# Binding a PIN-family protein from Algoriphagus

The binder covers a broad, largely hydrophobic surface of helices and strands on its target, a putative PIN-family toxin component of a toxin-antitoxin system from Algoriphagus. This 70-residue minibinder lays a long first helix across the target's helices, then continues through a linking loop into a strand that pairs with the target's strands, and ends in a short second helix. All structures here are modeled, so read every effect on binding as a prediction rather than a measurement.

Target sequence: MLVSAHLLEDSVSKRVVDLAFLSFLVLYSDETLQEFESVLLRSKFDRYSPIDKRKDAISYFSKIAIPTKVRSSFQICRDSKDDKYLQLAFDGYADFLITGDQDLLVLNPFHGIRILSPAEFLFILEN

Starting binder: QPLPIDPNSEDYRTLVSKMSILMAAAERAAEEEEEEEEEEEEDRLPPLTIIVRANPNNPVSIRAVLRAAQ

Co-folded model of the target and the binder:
């Protein structure tokens, strides 16, 4: 039953995304949106979803989620590419940063922001 | 502009449908990375990261913030 472990992990991520948009205000910055777009428009996705559909989904995300101006410039993360997420969370007055990135998770809590794994976030919502 | 608390909202259903397509594509691509032994870090998919603020009109989000404070 090796397939069930992969399906459970994928189900957790999909459920987190659904609950985030259903119950919370999802934030983005220019920097995080650019990374989101650059990753999802890579040609490795062409065999799973047409590029036009991926562009449409990204556009719709930016329509529904909350744009946030990042004014902070602190550099804390071991991987400097991750600083934009902390800056967004800080300037956006985030309550949660939900991530699978261990370099971010080790910083929990950050200025009153809870940095949680997807599973930890679901546990809080469901219990 | 924020998502409504009504799960029957057309905007919510549209967003969920579009995000499901993206998540399914990311899932399949991540499975392929494991099978193909990715050679370069830039080709690996980043972990999921989502940043949220409580919606003051949504009691589920408020309760989550209070529970996390314990």

Each round makes swaps in the best design so far. Residues belong to the binder unless marked as the target's.

## The helices, linking loop and strand

What follows from A26E in the first helix, P46V in the linking loop and V65N in the second helix?

Computed binding holds level, and the starting design stays. Position 26 loses its faint contact with target F45, and position 46 leaves target V39. N65 gives up target F96 but hydrogen-bonds to target D95. The binder shifts, and new contacts near its N-terminus may offset the losses.

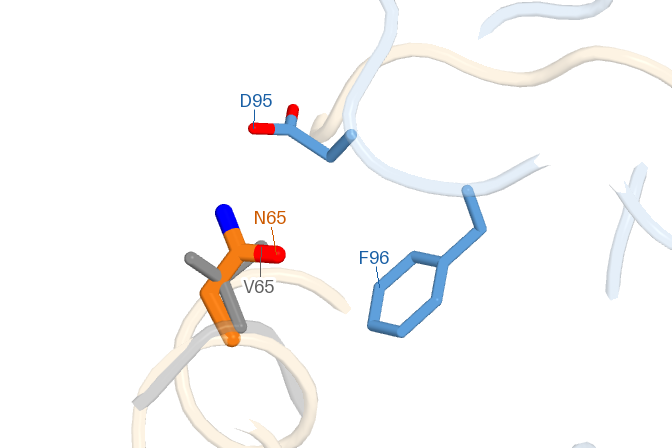
V65N beside target D95 and F96, with the old side chain gray, the new one orange and target residues blue. Only one of the repeated predictions is pictured each time, with dashes for its possible hydrogen bonds; a bond that most other predictions lack is treated as absent in the text.

How does D43N, in the linking loop, fare?

It is predicted to be harmless, but is not kept. Both residues hydrogen-bond to target K44 through their backbone, which probably explains why the charge is dispensable.

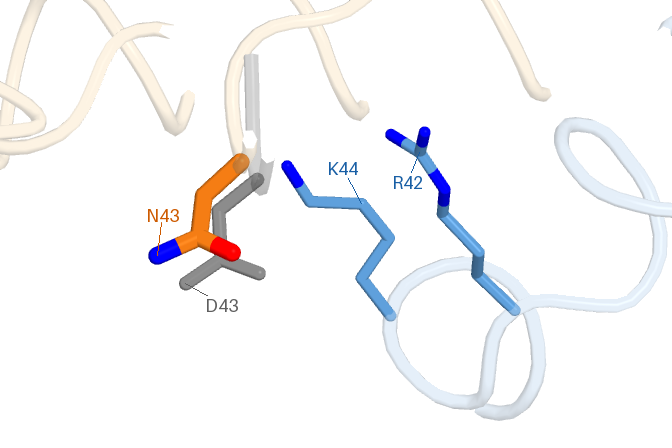
D43N with target R42 and K44.

What happens with A24V and E31M in the first helix, plus V52H in the strand?

Computed binding drops sharply, and the swaps are discarded. The variant cannot be placed reliably. Previously, A24 had no stable contact, E31 lay near target D10, and V52 nestled against target F24, V26 and F96. A larger, polar histidine plausibly fits that greasy site poorly, though it is not tested alone.

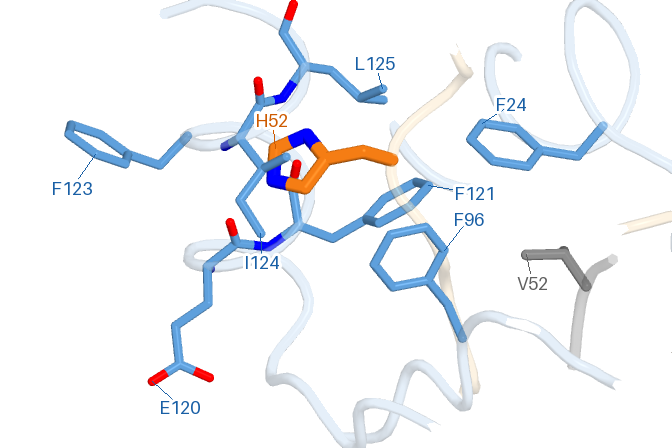
V52H laid onto the earlier design's pose, near target F24, F96 and F121.

What do R28V and E34H do to the first helix?

The variant scores about level with the start, which stays. Valine rests against target Y48 as arginine did, suggesting that this contact needs no charge. H34 loses only a glancing contact with target H6.

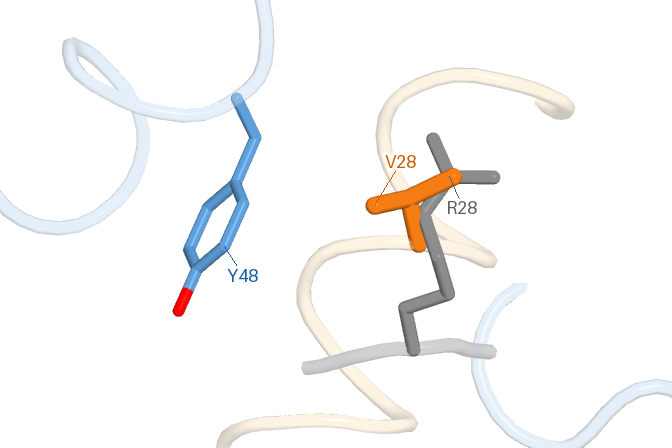
R28V beside target Y48.

What comes of pairing L15M in the first helix with I50F in the strand?

Predicted binding is essentially unchanged, and neither is kept. M15 holds target Y60 but lets go of target F21 and I64. F50 retains target V17 and the backbone bond to target I98, and its ring now also leans on that isoleucine. The site seems to have room for a larger hydrophobic group.

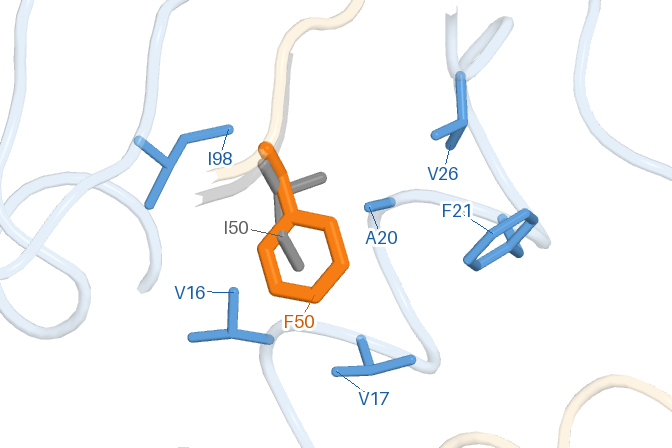
I50F among target V17, F21, V26 and I98.

How does the binder respond to I50K and V52W in the strand, with S61D in the second helix?

It is expected to be a far weaker binder and is dropped. No trustworthy placement emerges. I50 had touched target V17, while V52 and S61 both met target F24. Burying charges here, or squeezing in tryptophan, could each be costly.

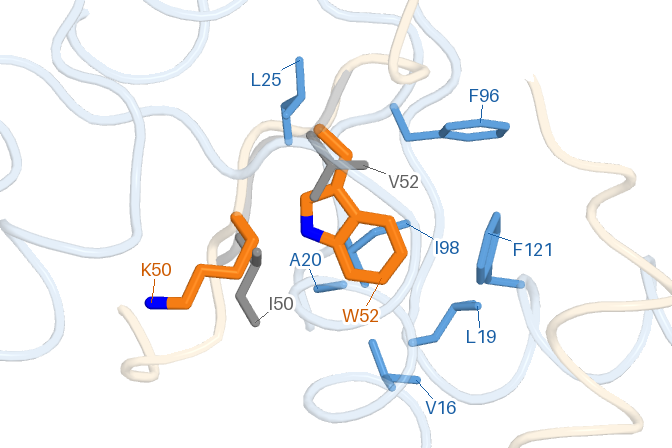
V52W and I50K near target A20, F96, I98 and F121.

What about D11E in the first helix, I51M in the strand and A54M just beyond it?

Together they are predicted to be harmless, and the start is retained. E11 keeps only its backbone bond to target Y60, and M54 preserves the one to target D95. M51 reproduces isoleucine's contacts with target L27, Y85, L88, A89 and L97, so a similarly sized hydrophobic side chain appears to serve.

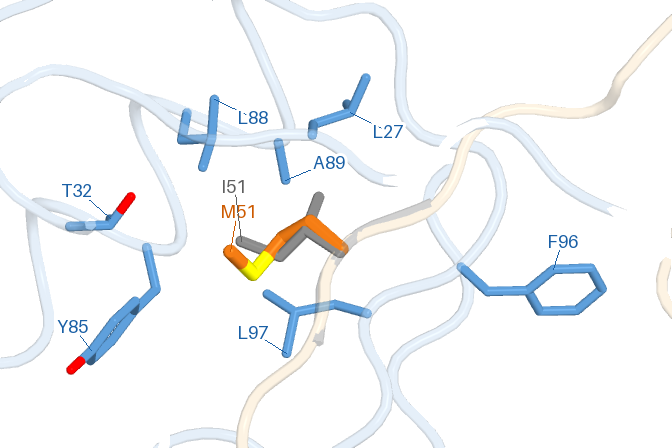
I51M among target L27, Y85, L88, A89 and L97.

## The first helix and the strand's flanking loops

What does E27D do in the first helix?

Computed binding goes up, making this the best design so far. Glutamate sat against target D10, close to a like charge. The shorter aspartate instead touches and hydrogen-bonds to target S13, plausibly trading repulsion for attraction. Contacts also rearrange further along, where Y12 gains target F21 and I64.

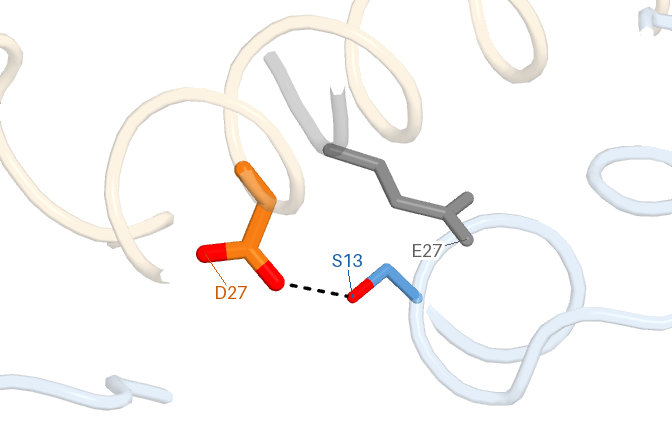
E27D beside target S13, with the old binder laid onto the new pose.

Where do M19A and A25E in the first helix, with I51T in the strand, lead?

The variant scores below the best design so far and is set aside. M19 had lain against target F21, Y60, F61 and I64, a patch that alanine hardly reaches. E25 leaves target Y48. T51 keeps its backbone pairing but loses target Y85 and L97. Thinner hydrophobic packing is the likely cost.

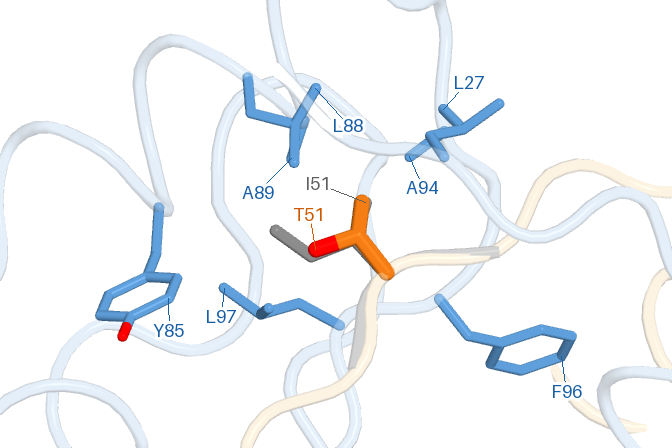
I51T with target L27, Y85, L88 and L97.

What is the effect of L48P, A54M and N58Y in the loops flanking the strand?

The combination is predicted to be harmful and is not kept. L48 had contacted target S13 and V17 and made backbone bonds to target T99 and G100. Proline, which lacks an amide hydrogen, loses these, and the binder moves. M54 adds contact with target F24 and Y58 stays on target S23, leaving proline the likeliest cause.

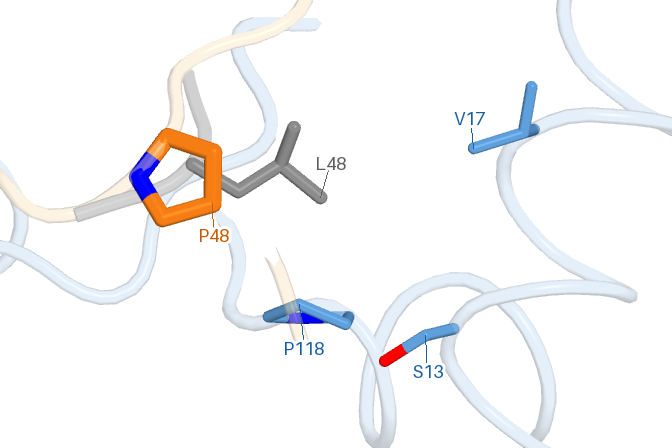
L48P near target S13, V17 and P118.

How do L22V and A26M, in the middle of the first helix, fare?

Computed binding goes down, and both are dropped. Position 22 leaves target R54, position 26 leaves target F45, and both settle on target L40 as the binder shifts. The pair may seat the helix less well.

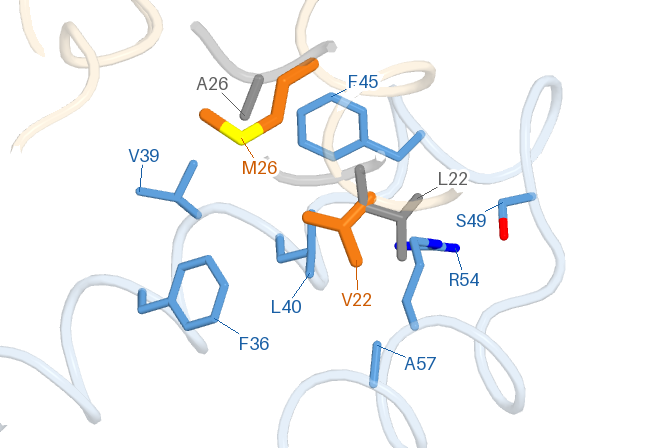
L22V and A26M with target L40, F45 and R54.

What does A26M do alone?

This variant is expected to be a weaker binder and is not adopted. Methionine keeps target F45 and adds target L40, but Y12 loses target F21 and I64. Extra bulk here may disturb the helix elsewhere.

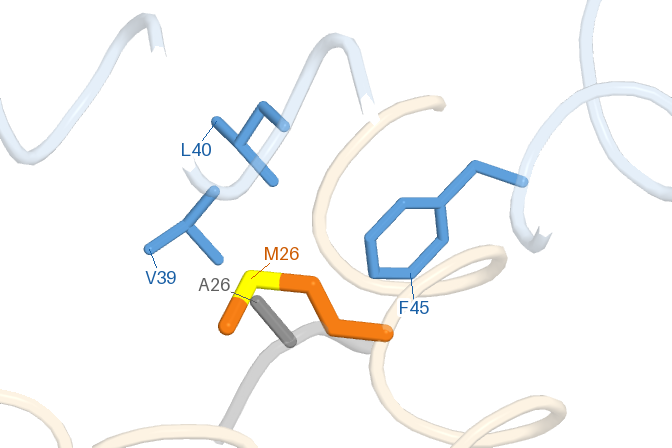
A26M beside target V39, L40 and F45.

What happens when A26M comes with L15A in the same helix and N55D after the strand?

The trio is predicted to be helpful and is carried forward. M26 now reaches target F36, V39, L40 and F45. A15 still touches target Y60, while D55 keeps target L25 but leaves target F24. Since A26M alone scores below its parent, one or both companions probably help accommodate it.

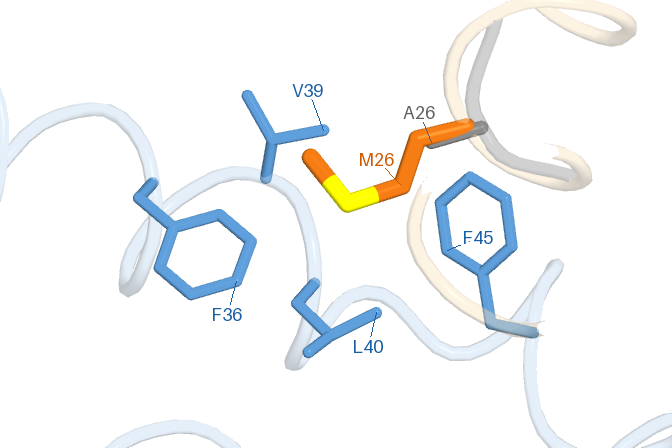
A26M among target F36, V39, L40 and F45.

## From the first helix through the loop to the strand

What follows from E32Q in the first helix and D43G in the linking loop?

The pair scores above the best design so far and replaces it. Position 32 only grazes the target before and after, and G43 keeps a backbone bond to target R42. Neighboring E42 gains a salt bridge and backbone bond to that arginine. Glycine's flexibility may allow this, though neither swap is isolated.

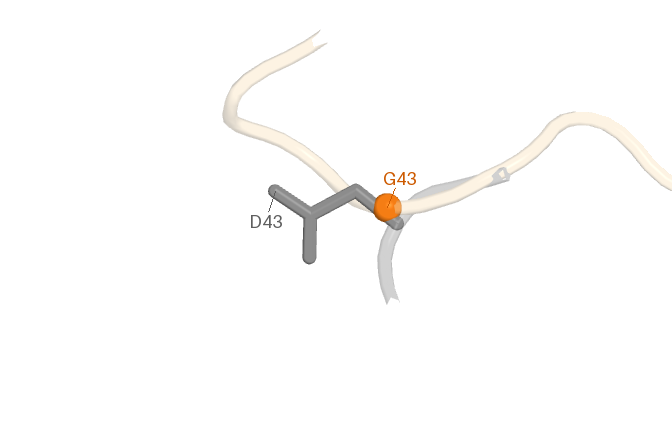
D43G, with no target residue near enough to be drawn.

How does L22V in the first helix combine with I50V in the strand?

The result is expected to be a much weaker binder and is rejected. V50 keeps its backbone pairing but loses target V17 and V26. V22 adds target K53 and A57, while nearby I21 loses target L8 and E9. Either looser strand packing or a reseated helix could be responsible.

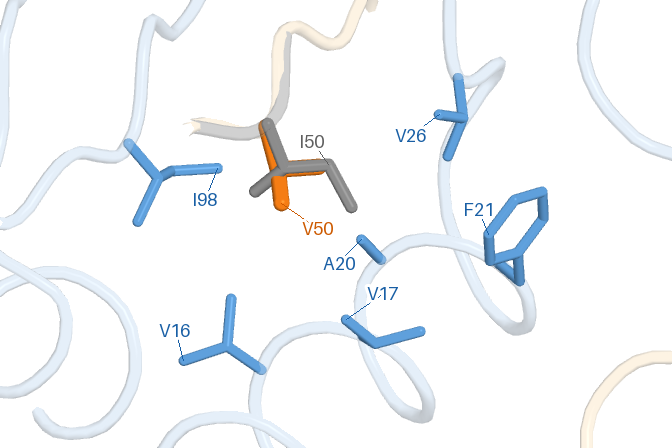
I50V among target V17, V26 and I98.

What do A29E in the first helix and R53L in the strand bring?

Computed binding falls steeply, so neither stays, even though E29 gains a salt bridge to target R47. R53 had paired with target L25, touched target Y93 and hydrogen-bonded to target G92. Leucine instead enters the site V52 occupied, at target F24, V26 and F96, suggesting that the strand slips out of register.

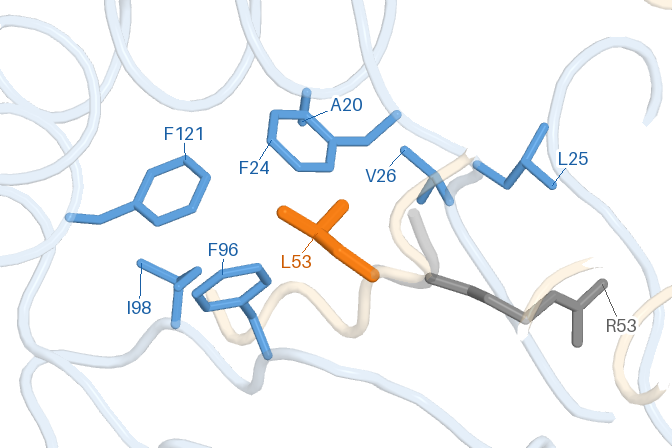
R53L near target F24, L25, V26 and F96.

What if R53L comes with A25L in the first helix and P46L in the linking loop?

This set is predicted to be very harmful and is discarded. L25 adds target L8, but L46 loses proline's contacts with target E35 and V39, and the binder shifts. L53 again takes over the backbone pairing with target D95 and F96, supporting the idea of a slipped strand.

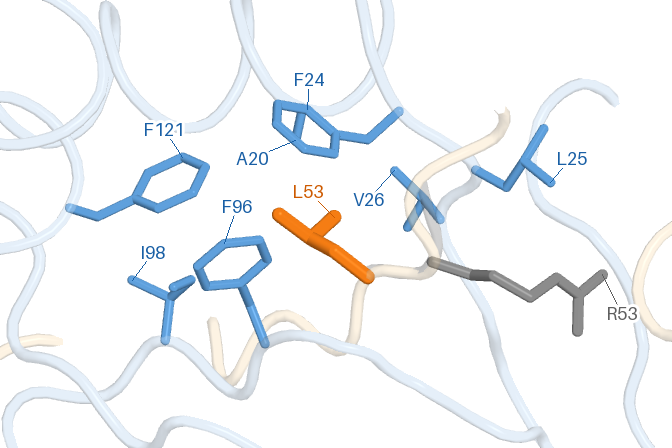
R53L with target F24, F96, I98 and F121.

How do Y12A, L22I and M26A, all in the first helix, turn out?

The variant scores far below the best design so far, which stays. A12 loses tyrosine's hold on target F21 and I64, and A26 retains only target F45. I22 keeps target R54 and adds target L40. Removing the large side chains probably outweighs that gain.

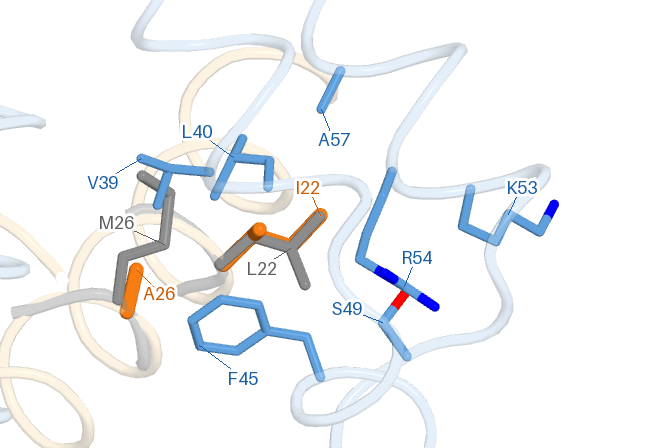
L22I and M26A near target V39, L40, F45 and R54.

What does R28I change in the first helix?

Computed binding stays about the same, and the swap is not kept. Contact moves from target V3 to target L8, apparently an even trade at a tolerant position.

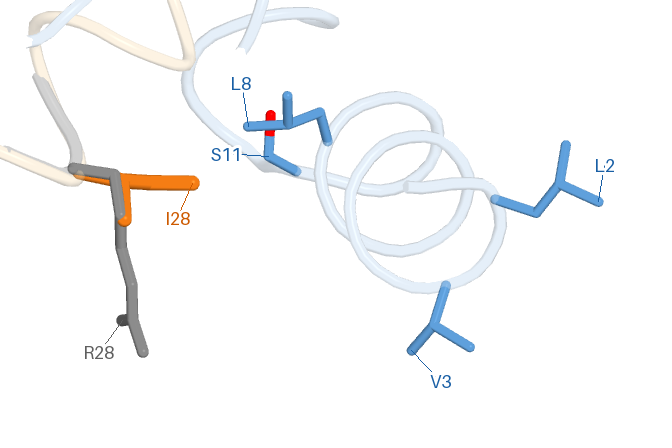
R28I with target L2, V3, L8 and S11.

## The whole interface

The overall best design carries L15A, A26M, E27D, E32Q, D43G and N55D. It is expected to be a far stronger binder than the start, and its interface is modeled with confidence.

Final binder: QPLPIDPNSEDYRTAVSKMSILMAAMDRAAEQEEEEEEEEEEGRLPPLTIIVRADPNNPVSIRAVLRAAQ

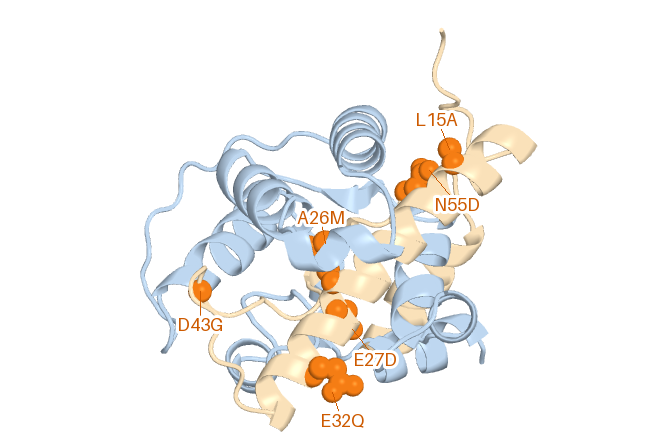
The final complex, with the target pale blue, the binder pale orange and side chains that differ from the start as orange spheres.

The predictions favor a strand paired with the target on both edges and lined with hydrophobic side chains: isoleucine or phenylalanine at binder position 50, isoleucine or methionine at 51, and compact valine at 52. L48 secures the approach, and R53 appears to keep the register.

Along the first helix, they favor Y12 and M19 against the patch around target F21, leucine at 22, and a short hydrogen-bonding aspartate at 27. Methionine at 26 suits the patch around target L40, but its predicted gain appears only alongside L15A and N55D. Glycine at 43 is favored together with Q32, while position 28 is permissive.

They disfavor charges or bulky polar groups at 50 and 52, leucine at 53, proline at 48, and trimming the side chains at 12, 19, 22, 50 or 51. These warnings come from rounds with several swaps, so each single position's share remains an inference.